Biochemist: The target is GrpE from Streptomyces.

Target sequence: MAGTRAPGETVRAELAERTADLQRVKAEYDNYRKRVRRDRLAVREVAVANVLRELLPVLDAVERACAHEPPTPGLREIAETLDARTGALGLVAFGAVGDPFDPARHEALAHEVSATAARPVCTAVLRPGYRVGDQLLRPACVEVTGPR

Starting binder: SPRIRLSSDTRALIRRALRNLRARLRRLRSSGDGGSSDGRFLIQVLEVLISILEKILRNAVVDDDFDDHF

Backbone model:
């Protein structure tokens, strides 16, 4: 009994092996492409954060203008447009009265002890914090009340 | 568009941000980086933000007496 296969069976077996090889290479390439895409998205996030960091003084000035009197319709429209457009780029404001204090996100400028507080909470917001995804643009400046 | 009352300090902050964003946009366009996928995205981001700040300045009326001393 010869160990030789018929020519059509040998060709079919080789085609099947080559097809499996191509599928394996494609899967490896697809995984590589997903990793490269993820890394590029992280770089974009940093670039957007750096651009948005330059706007923070403007956002602060608009907030201050709104705080002392009811904003005019024009100022309100601009503040809303700034919020919408920066939010679409991933900007997130944080730091509100009642927020649990988080030293990774908040800078406490004053800390009061309260016997009735179960955990540290922000009791005043002197300046909001901002982030874009994982990028902290600045911490919120807050006053905190909490247990000893 | 409705008029916007701003202090001269706020207007100056907006003008400084505009100068910085425009300079960043010029550098990106004049380098080879502006042709990449990431560079084209960042150009679009800068253009949107510049347009918003320009709109604020076009509709602004400076009122130092209103904002600075109360």
């Amino acid at each position: 009994m010869a160990g030789t296969r018929a020519p059509g069976e040998t060709v079919r077996a080789e085609l099947a092996e080559r097809t499996a090889d191509l599928q394996r290479v494609k899967a490896e390439y697809d995984n590589y492409r997903k990793r490269v895409r993820r890394d590029r998205l992280a770089v974009r996030e940093v670039a957007v954060a750096n651009v948005l960091r330059e706007l923070l003084p403007v956002l602060d000035a608009v907030e201050r203008a709104c705080a002392h009197e009811p904003p005019t319709p024009g100022l309100r429209e601009i503040a809303e447009t700034l919020d919408a457009r920066t939010g679409a780029l991933g900007l997130v404001a944080f730091g509100a009265v009642g927020d649990p204090f988080d030293p990774a996100r908040h800078e406490a400028l004053a800390h009061e002890v309260s016997a009735t507080a179960a955990r540290p909470v922000c009791t005043a917001v002197l300046r909001p914090g901002y982030r874009v995804g994982d990028q902290l643009l600045r911490p919120a400046c807050v006053e905190v009340t909490g247990p000893r | 568009s409705p008029r916007i009352r701003l202090s001269s300090d706020t207007r100056a902050l907006i003008r400084r941000a505009l100068r910085n964003l425009r300079a960043r946009l010029r550098r990106l366009r004049s380098s080879g980086d502006g042709g990449s996928s990431d560079g084209r995205f960042l150009i679009q981001v800068l253009e949107v933000l510049i347009s918003i700040l320009e709109k604020i300045l076009r509709n602004a009326v400076v009122d130092d007496d209103f904002d600075d001393h109360f």

Structural biologist: All the structures and outcomes here are computed predictions, not experimental measurements.

Biochemist: N20, in the binder's first helix, rests against target E54. True or false: the N20->R variant is predicted to bind less tightly than the starting design.

Structural biologist: False; predicted binding is roughly equal, so the start remains the incumbent. Arginine adds a salt bridge to E54, perhaps redundant because binder R24 already makes one.

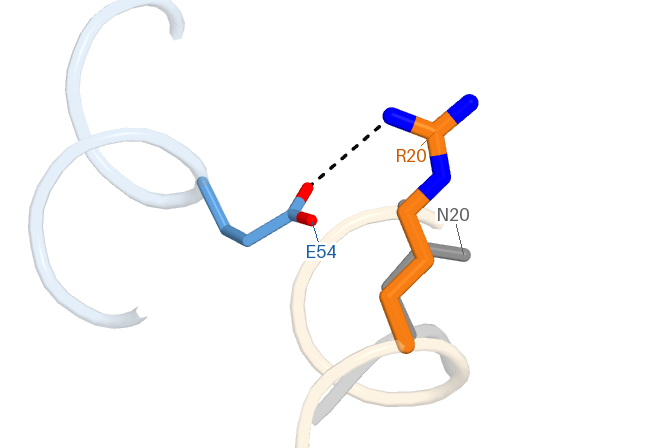
N20->R beside target E54, with the old side chain gray, the new one orange and target residues blue. Here and below, any dashes link polar atoms that lie close in one sampled model; a bond that most other predictions lack is treated as absent in the text.

Biochemist: Binder I56, in the second helix, contacts target I78. What is your best estimate: does I56->M strengthen, weaken or preserve binding?

Structural biologist: It strengthens predicted binding and is carried forward. Methionine still meets I78, and its flexibility may suit that hydrophobic surface. Elsewhere, binder V48 gains contact with target R85, while binder F66 leaves target E69.

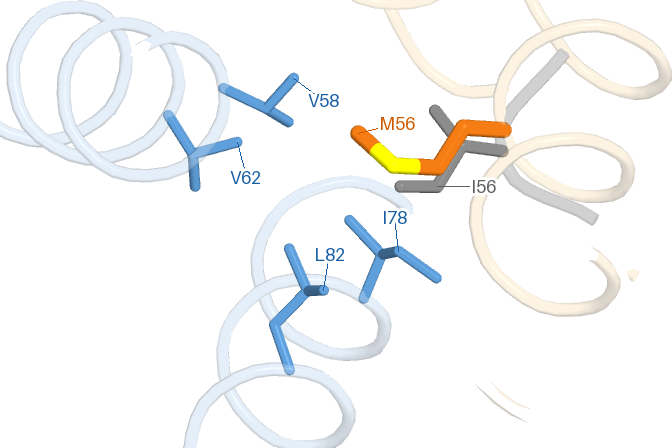
I56->M with target V58, V62, I78 and L82.

Biochemist: Binder L49, midway along that helix, lies against target L55 and L89. Is it correct that L49->K outperforms the incumbent in predicted binding?

Structural biologist: Incorrect; it underperforms badly, and no bound arrangement is reliably predicted. Burying a charge among leucines is probably too costly.

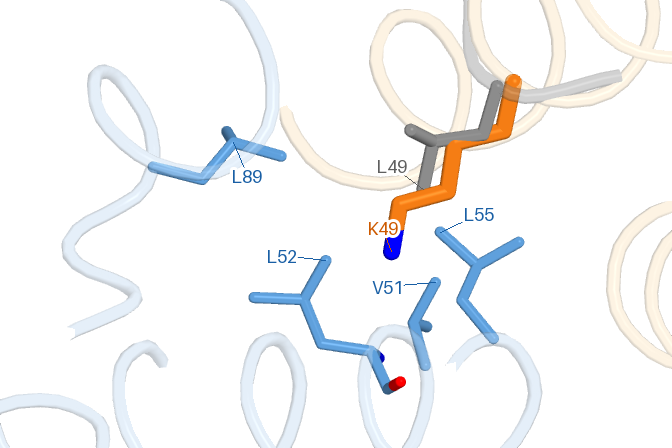
L49->K laid onto the earlier pose, with target V51, L52, L55 and L89.

Biochemist: Binder F41, early in the second helix, touches target R44 and V48. True or false: F41->W binds less tightly in the model.

Structural biologist: False; modelled binding is about equal, and F41 stays. Tryptophan meets the same residues, so its larger ring seems to fit without adding anything.

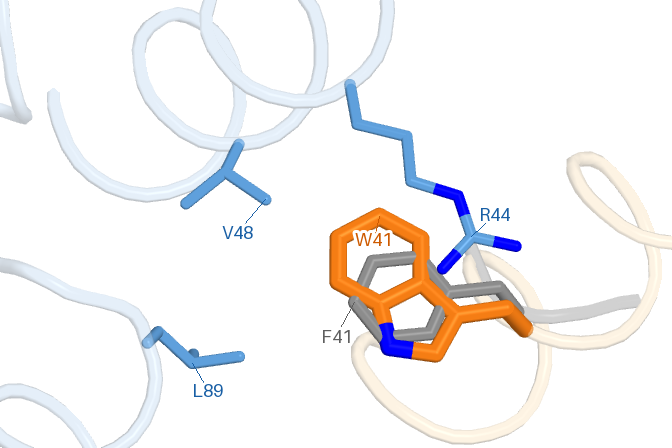
F41->W with target R44, V48 and L89.

Biochemist: And your estimate for F41->D, replacing that same ring against target R44 and V48?

Structural biologist: It greatly weakens predicted binding, leaving no trustworthy placement for the binder. Aspartate might pair with arginine, but it probably cannot replace a ring's broad packing surface.

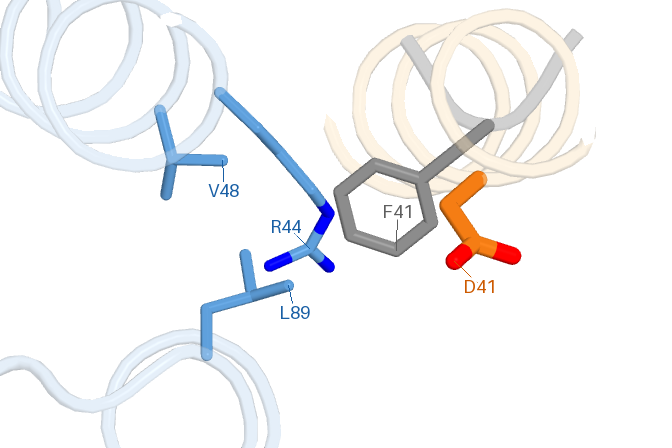
F41->D with target R44, V48 and L89.

Biochemist: Binder R5, in the opening loop, grazes target E69, and L53, in the second helix, contacts target L55. Is R5->Y with L53->R expected to outperform the incumbent?

Structural biologist: No, it is expected to do far worse, and the model cannot settle on a complex. I suspect the charge entering a hydrophobic patch at 53, though either mutation could contribute.

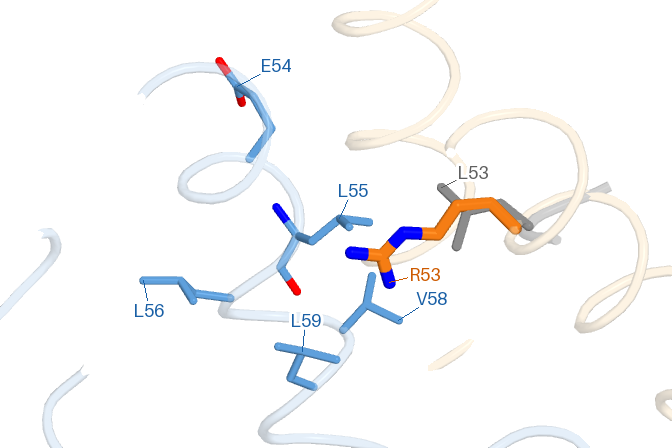
L53->R laid onto the earlier pose, with target E54, L55, L56, V58 and L59.

Biochemist: Binder I4, in the opening loop, touches target G74, L75 and I78, while N59, in the second helix, has no consistent partner. True or false: I4->V with N59->R lowers predicted affinity.

Structural biologist: False; predicted affinity rises, and both mutations enter the incumbent. Valine keeps G74 and L75 but loses I78, and arginine forms a salt bridge with target E77. That bridge is a plausible cause, but neither mutation appears alone.

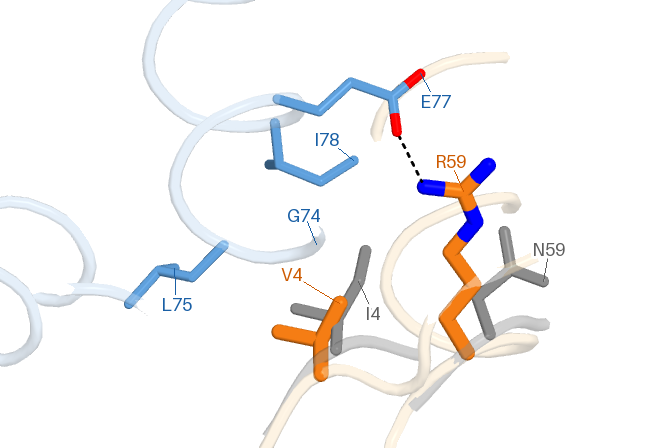
I4->V and N59->R with target G74, L75, E77 and I78.

Biochemist: In this incumbent, binder L53 only brushes target V58. Would you estimate that L53->T strengthens, weakens or preserves binding?

Structural biologist: Weakens it greatly, by this estimate. Threonine grazes target L55 and V58, and binder L13 loses target P57. Such light contacts hardly explain the drop; leucine may fill the core or support the helix better than a small, polar, branched residue.

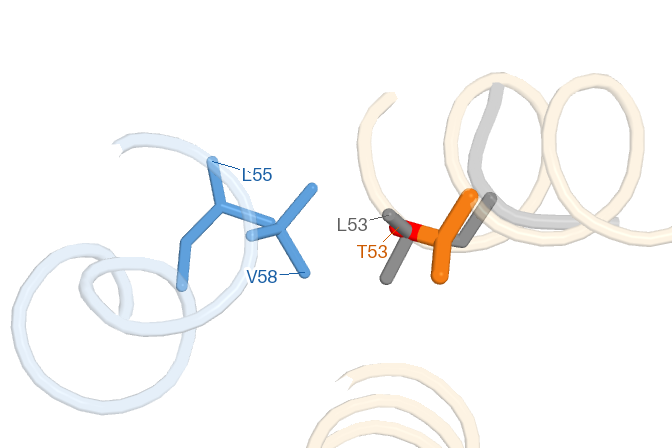
L53->T with target L55 and V58.

Biochemist: Binder V48, in the second helix, leans on target R85. Is it correct that V48->A outperforms the incumbent?

Structural biologist: Incorrect; predicted binding is on par, so valine stays. Alanine has no lasting contact with the target, which suggests this one contributes little.

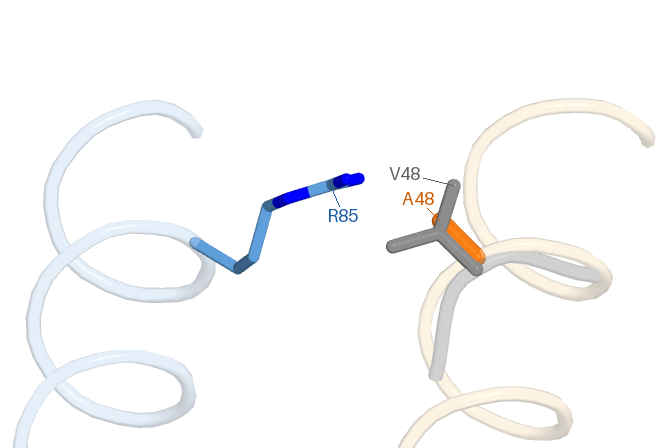
V48->A with target R85.

Biochemist: F70, the binder's last residue, makes no regular contact with the target. True or false: F70->Y is predicted to bind less tightly.

Structural biologist: False; the prediction is much the same, and the incumbent stands. Tyrosine finds no stable partner either, so its hydroxyl probably just meets solvent.

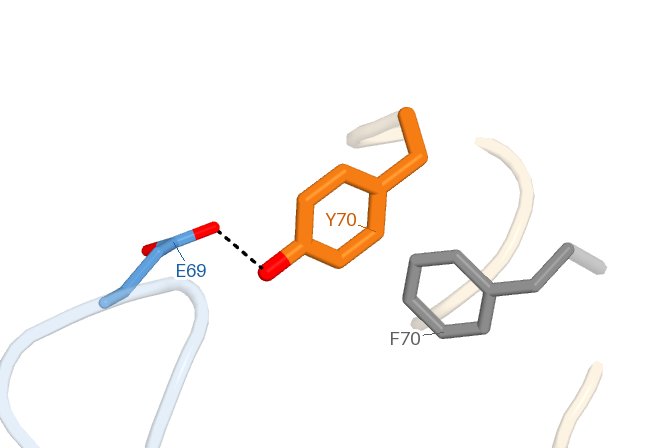
F70->Y with target E69, the old binder laid onto the new pose.

Biochemist: Back to binder F41, against target R44 and V48. What is your estimate for F41->Y?

Structural biologist: It strengthens predicted binding and becomes the incumbent. Tyrosine keeps R44 but loses V48, and binder D38 gains a salt bridge with target R40. A ring with a polar tip may suit this charged edge, though the contacts show no direct role for the hydroxyl.

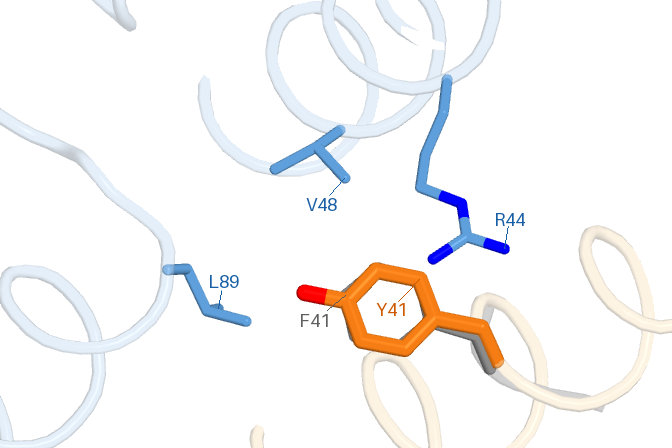
F41->Y with target R44, V48 and L89.

Biochemist: Binder I14, in the first helix, sits against target V58. Is it correct that I14->A improves on the incumbent's modelled binding?

Structural biologist: Incorrect; it underperforms in the model. Alanine scarcely reaches V58, probably leaving a gap where isoleucine supplies hydrophobic contact.

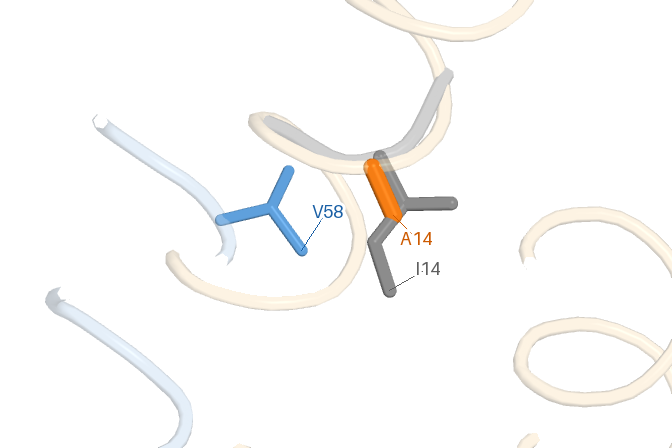
I14->A with target V58.

Biochemist: Binder L46, in the second helix, contacts target V51. True or false: L46->M is expected to bind less tightly.

Structural biologist: False; expected binding is roughly equal, and leucine stays. Methionine keeps V51, and binder L42 picks up target V48. Either hydrophobic side chain seems adequate here.

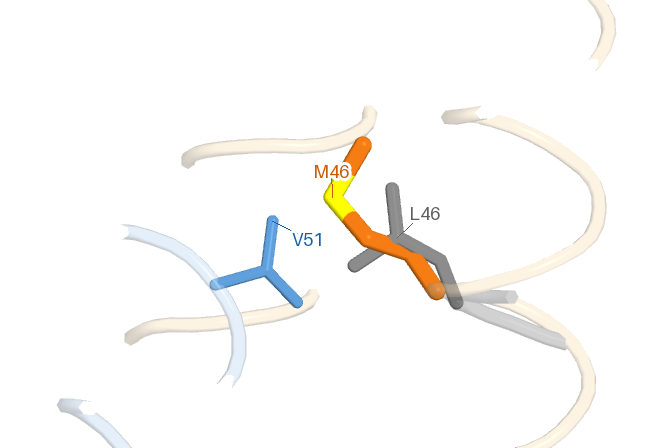
L46->M with target V51.

Biochemist: Binder Y41 rests on target R44. Farther along the helix, binder K55 forms a salt bridge with target E77 and touches I78. What is your estimate for Y41->E with K55->L?

Structural biologist: Predicted binding weakens greatly. Glutamate contacts R44 and forms a salt bridge with it, but binder D38 loses its own bridge there. The new leucine has no persistent partner, and binder I52 loses target T81 and L82. The lost ring and the lost lysine may both matter, and this variant cannot separate them.

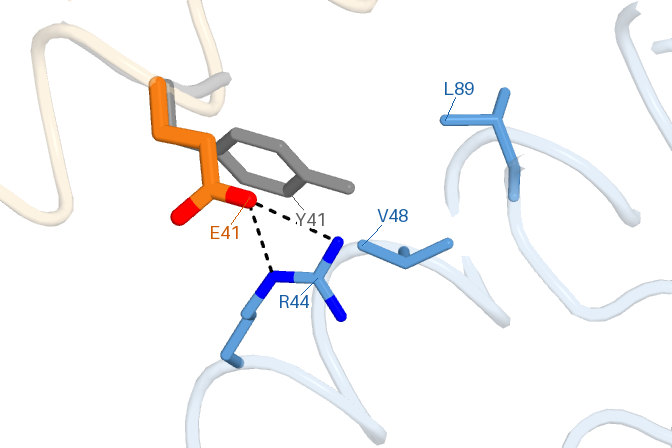
Y41->E with target R44, V48 and L89.

Biochemist: Binder L49 still meets target L55 and L89. Is it correct that L49->F outperforms the incumbent?

Structural biologist: Correct; it is predicted to bind better and takes over. Phenylalanine keeps those contacts and also reaches target L82, R85 and T86. It probably fills a largely nonpolar pocket more completely, which also fits lysine's poor showing.

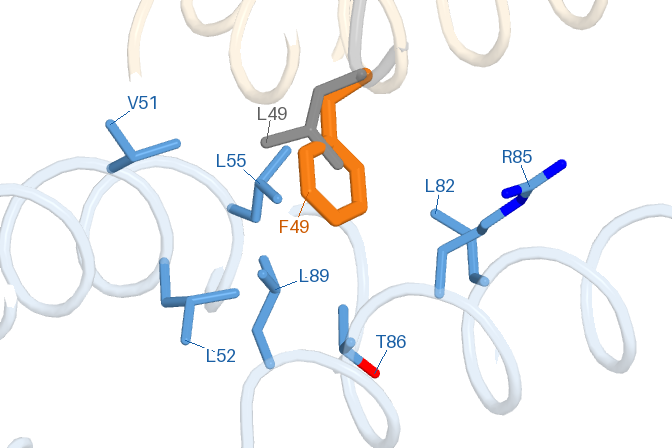
L49->F with target V51, L52, L55, L82, R85, T86 and L89.

Biochemist: Binder V48 still touches target R85. True or false: V48->T lowers predicted affinity.

Structural biologist: False; predicted affinity is about equal, so valine remains. The similarly shaped threonine keeps R85, and binder K55 regains its salt bridge with target E77. As with alanine, the position appears tolerant.

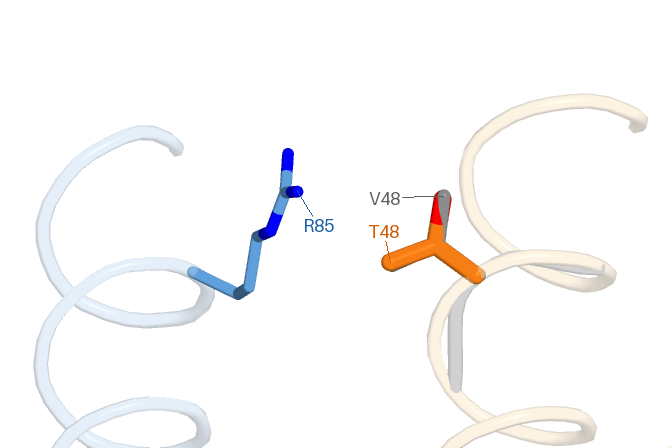
V48->T with target R85.

Biochemist: Which design is best overall?

Structural biologist: The one carrying I4->V, F41->Y, L49->F, I56->M and N59->R. Its predicted binding is far better than the start's, and its interface is modelled with confidence.

Final binder: SPRVRLSSDTRALIRRALRNLRARLRRLRSSGDGGSSDGRYLIQVLEVFISILEKMLRRAVVDDDFDDHF

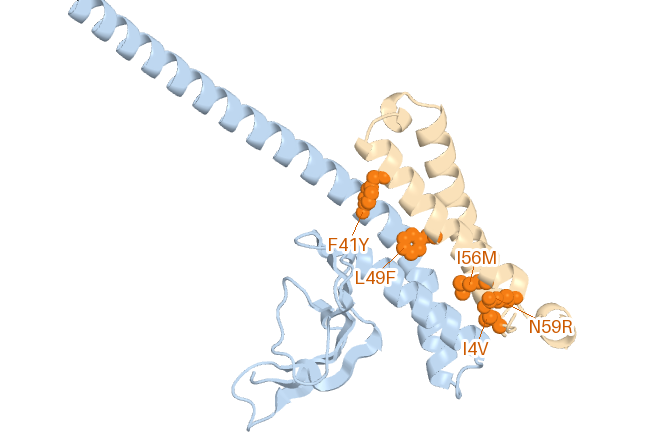
The final complex, with the target pale blue, the binder pale orange and side chains that differ from the start as orange spheres.

Biochemist: So what does this target want from a binder?

Structural biologist: The predictions favor a hydrophobic face along the binder's second helix. That means phenylalanine at 49, in the pocket around target L55, L82 and L89; leucine at 53, by target L55 and V58; and methionine at 56, by target V58 and I78. From the first helix, position 14 needs enough hydrophobic bulk to reach target V58.

At the edges, they favor an aromatic ring at binder 41, preferably tyrosine, against target R44. The best design also pairs binder R24, D38 and R59 with target E54, R44 and E77, respectively, though no variant isolates those bridges. Binder positions 20, 46, 48 and 70 tolerate the substitutions tried.

The predictions argue against lysine at 49, threonine at 53, alanine at 14 and aspartate at 41. Arginine at 53, glutamate at 41 and leucine at 55 are also suspect, though each appears only alongside another mutation. An added salt bridge does not guarantee better predicted binding, especially when packing is lost along with it.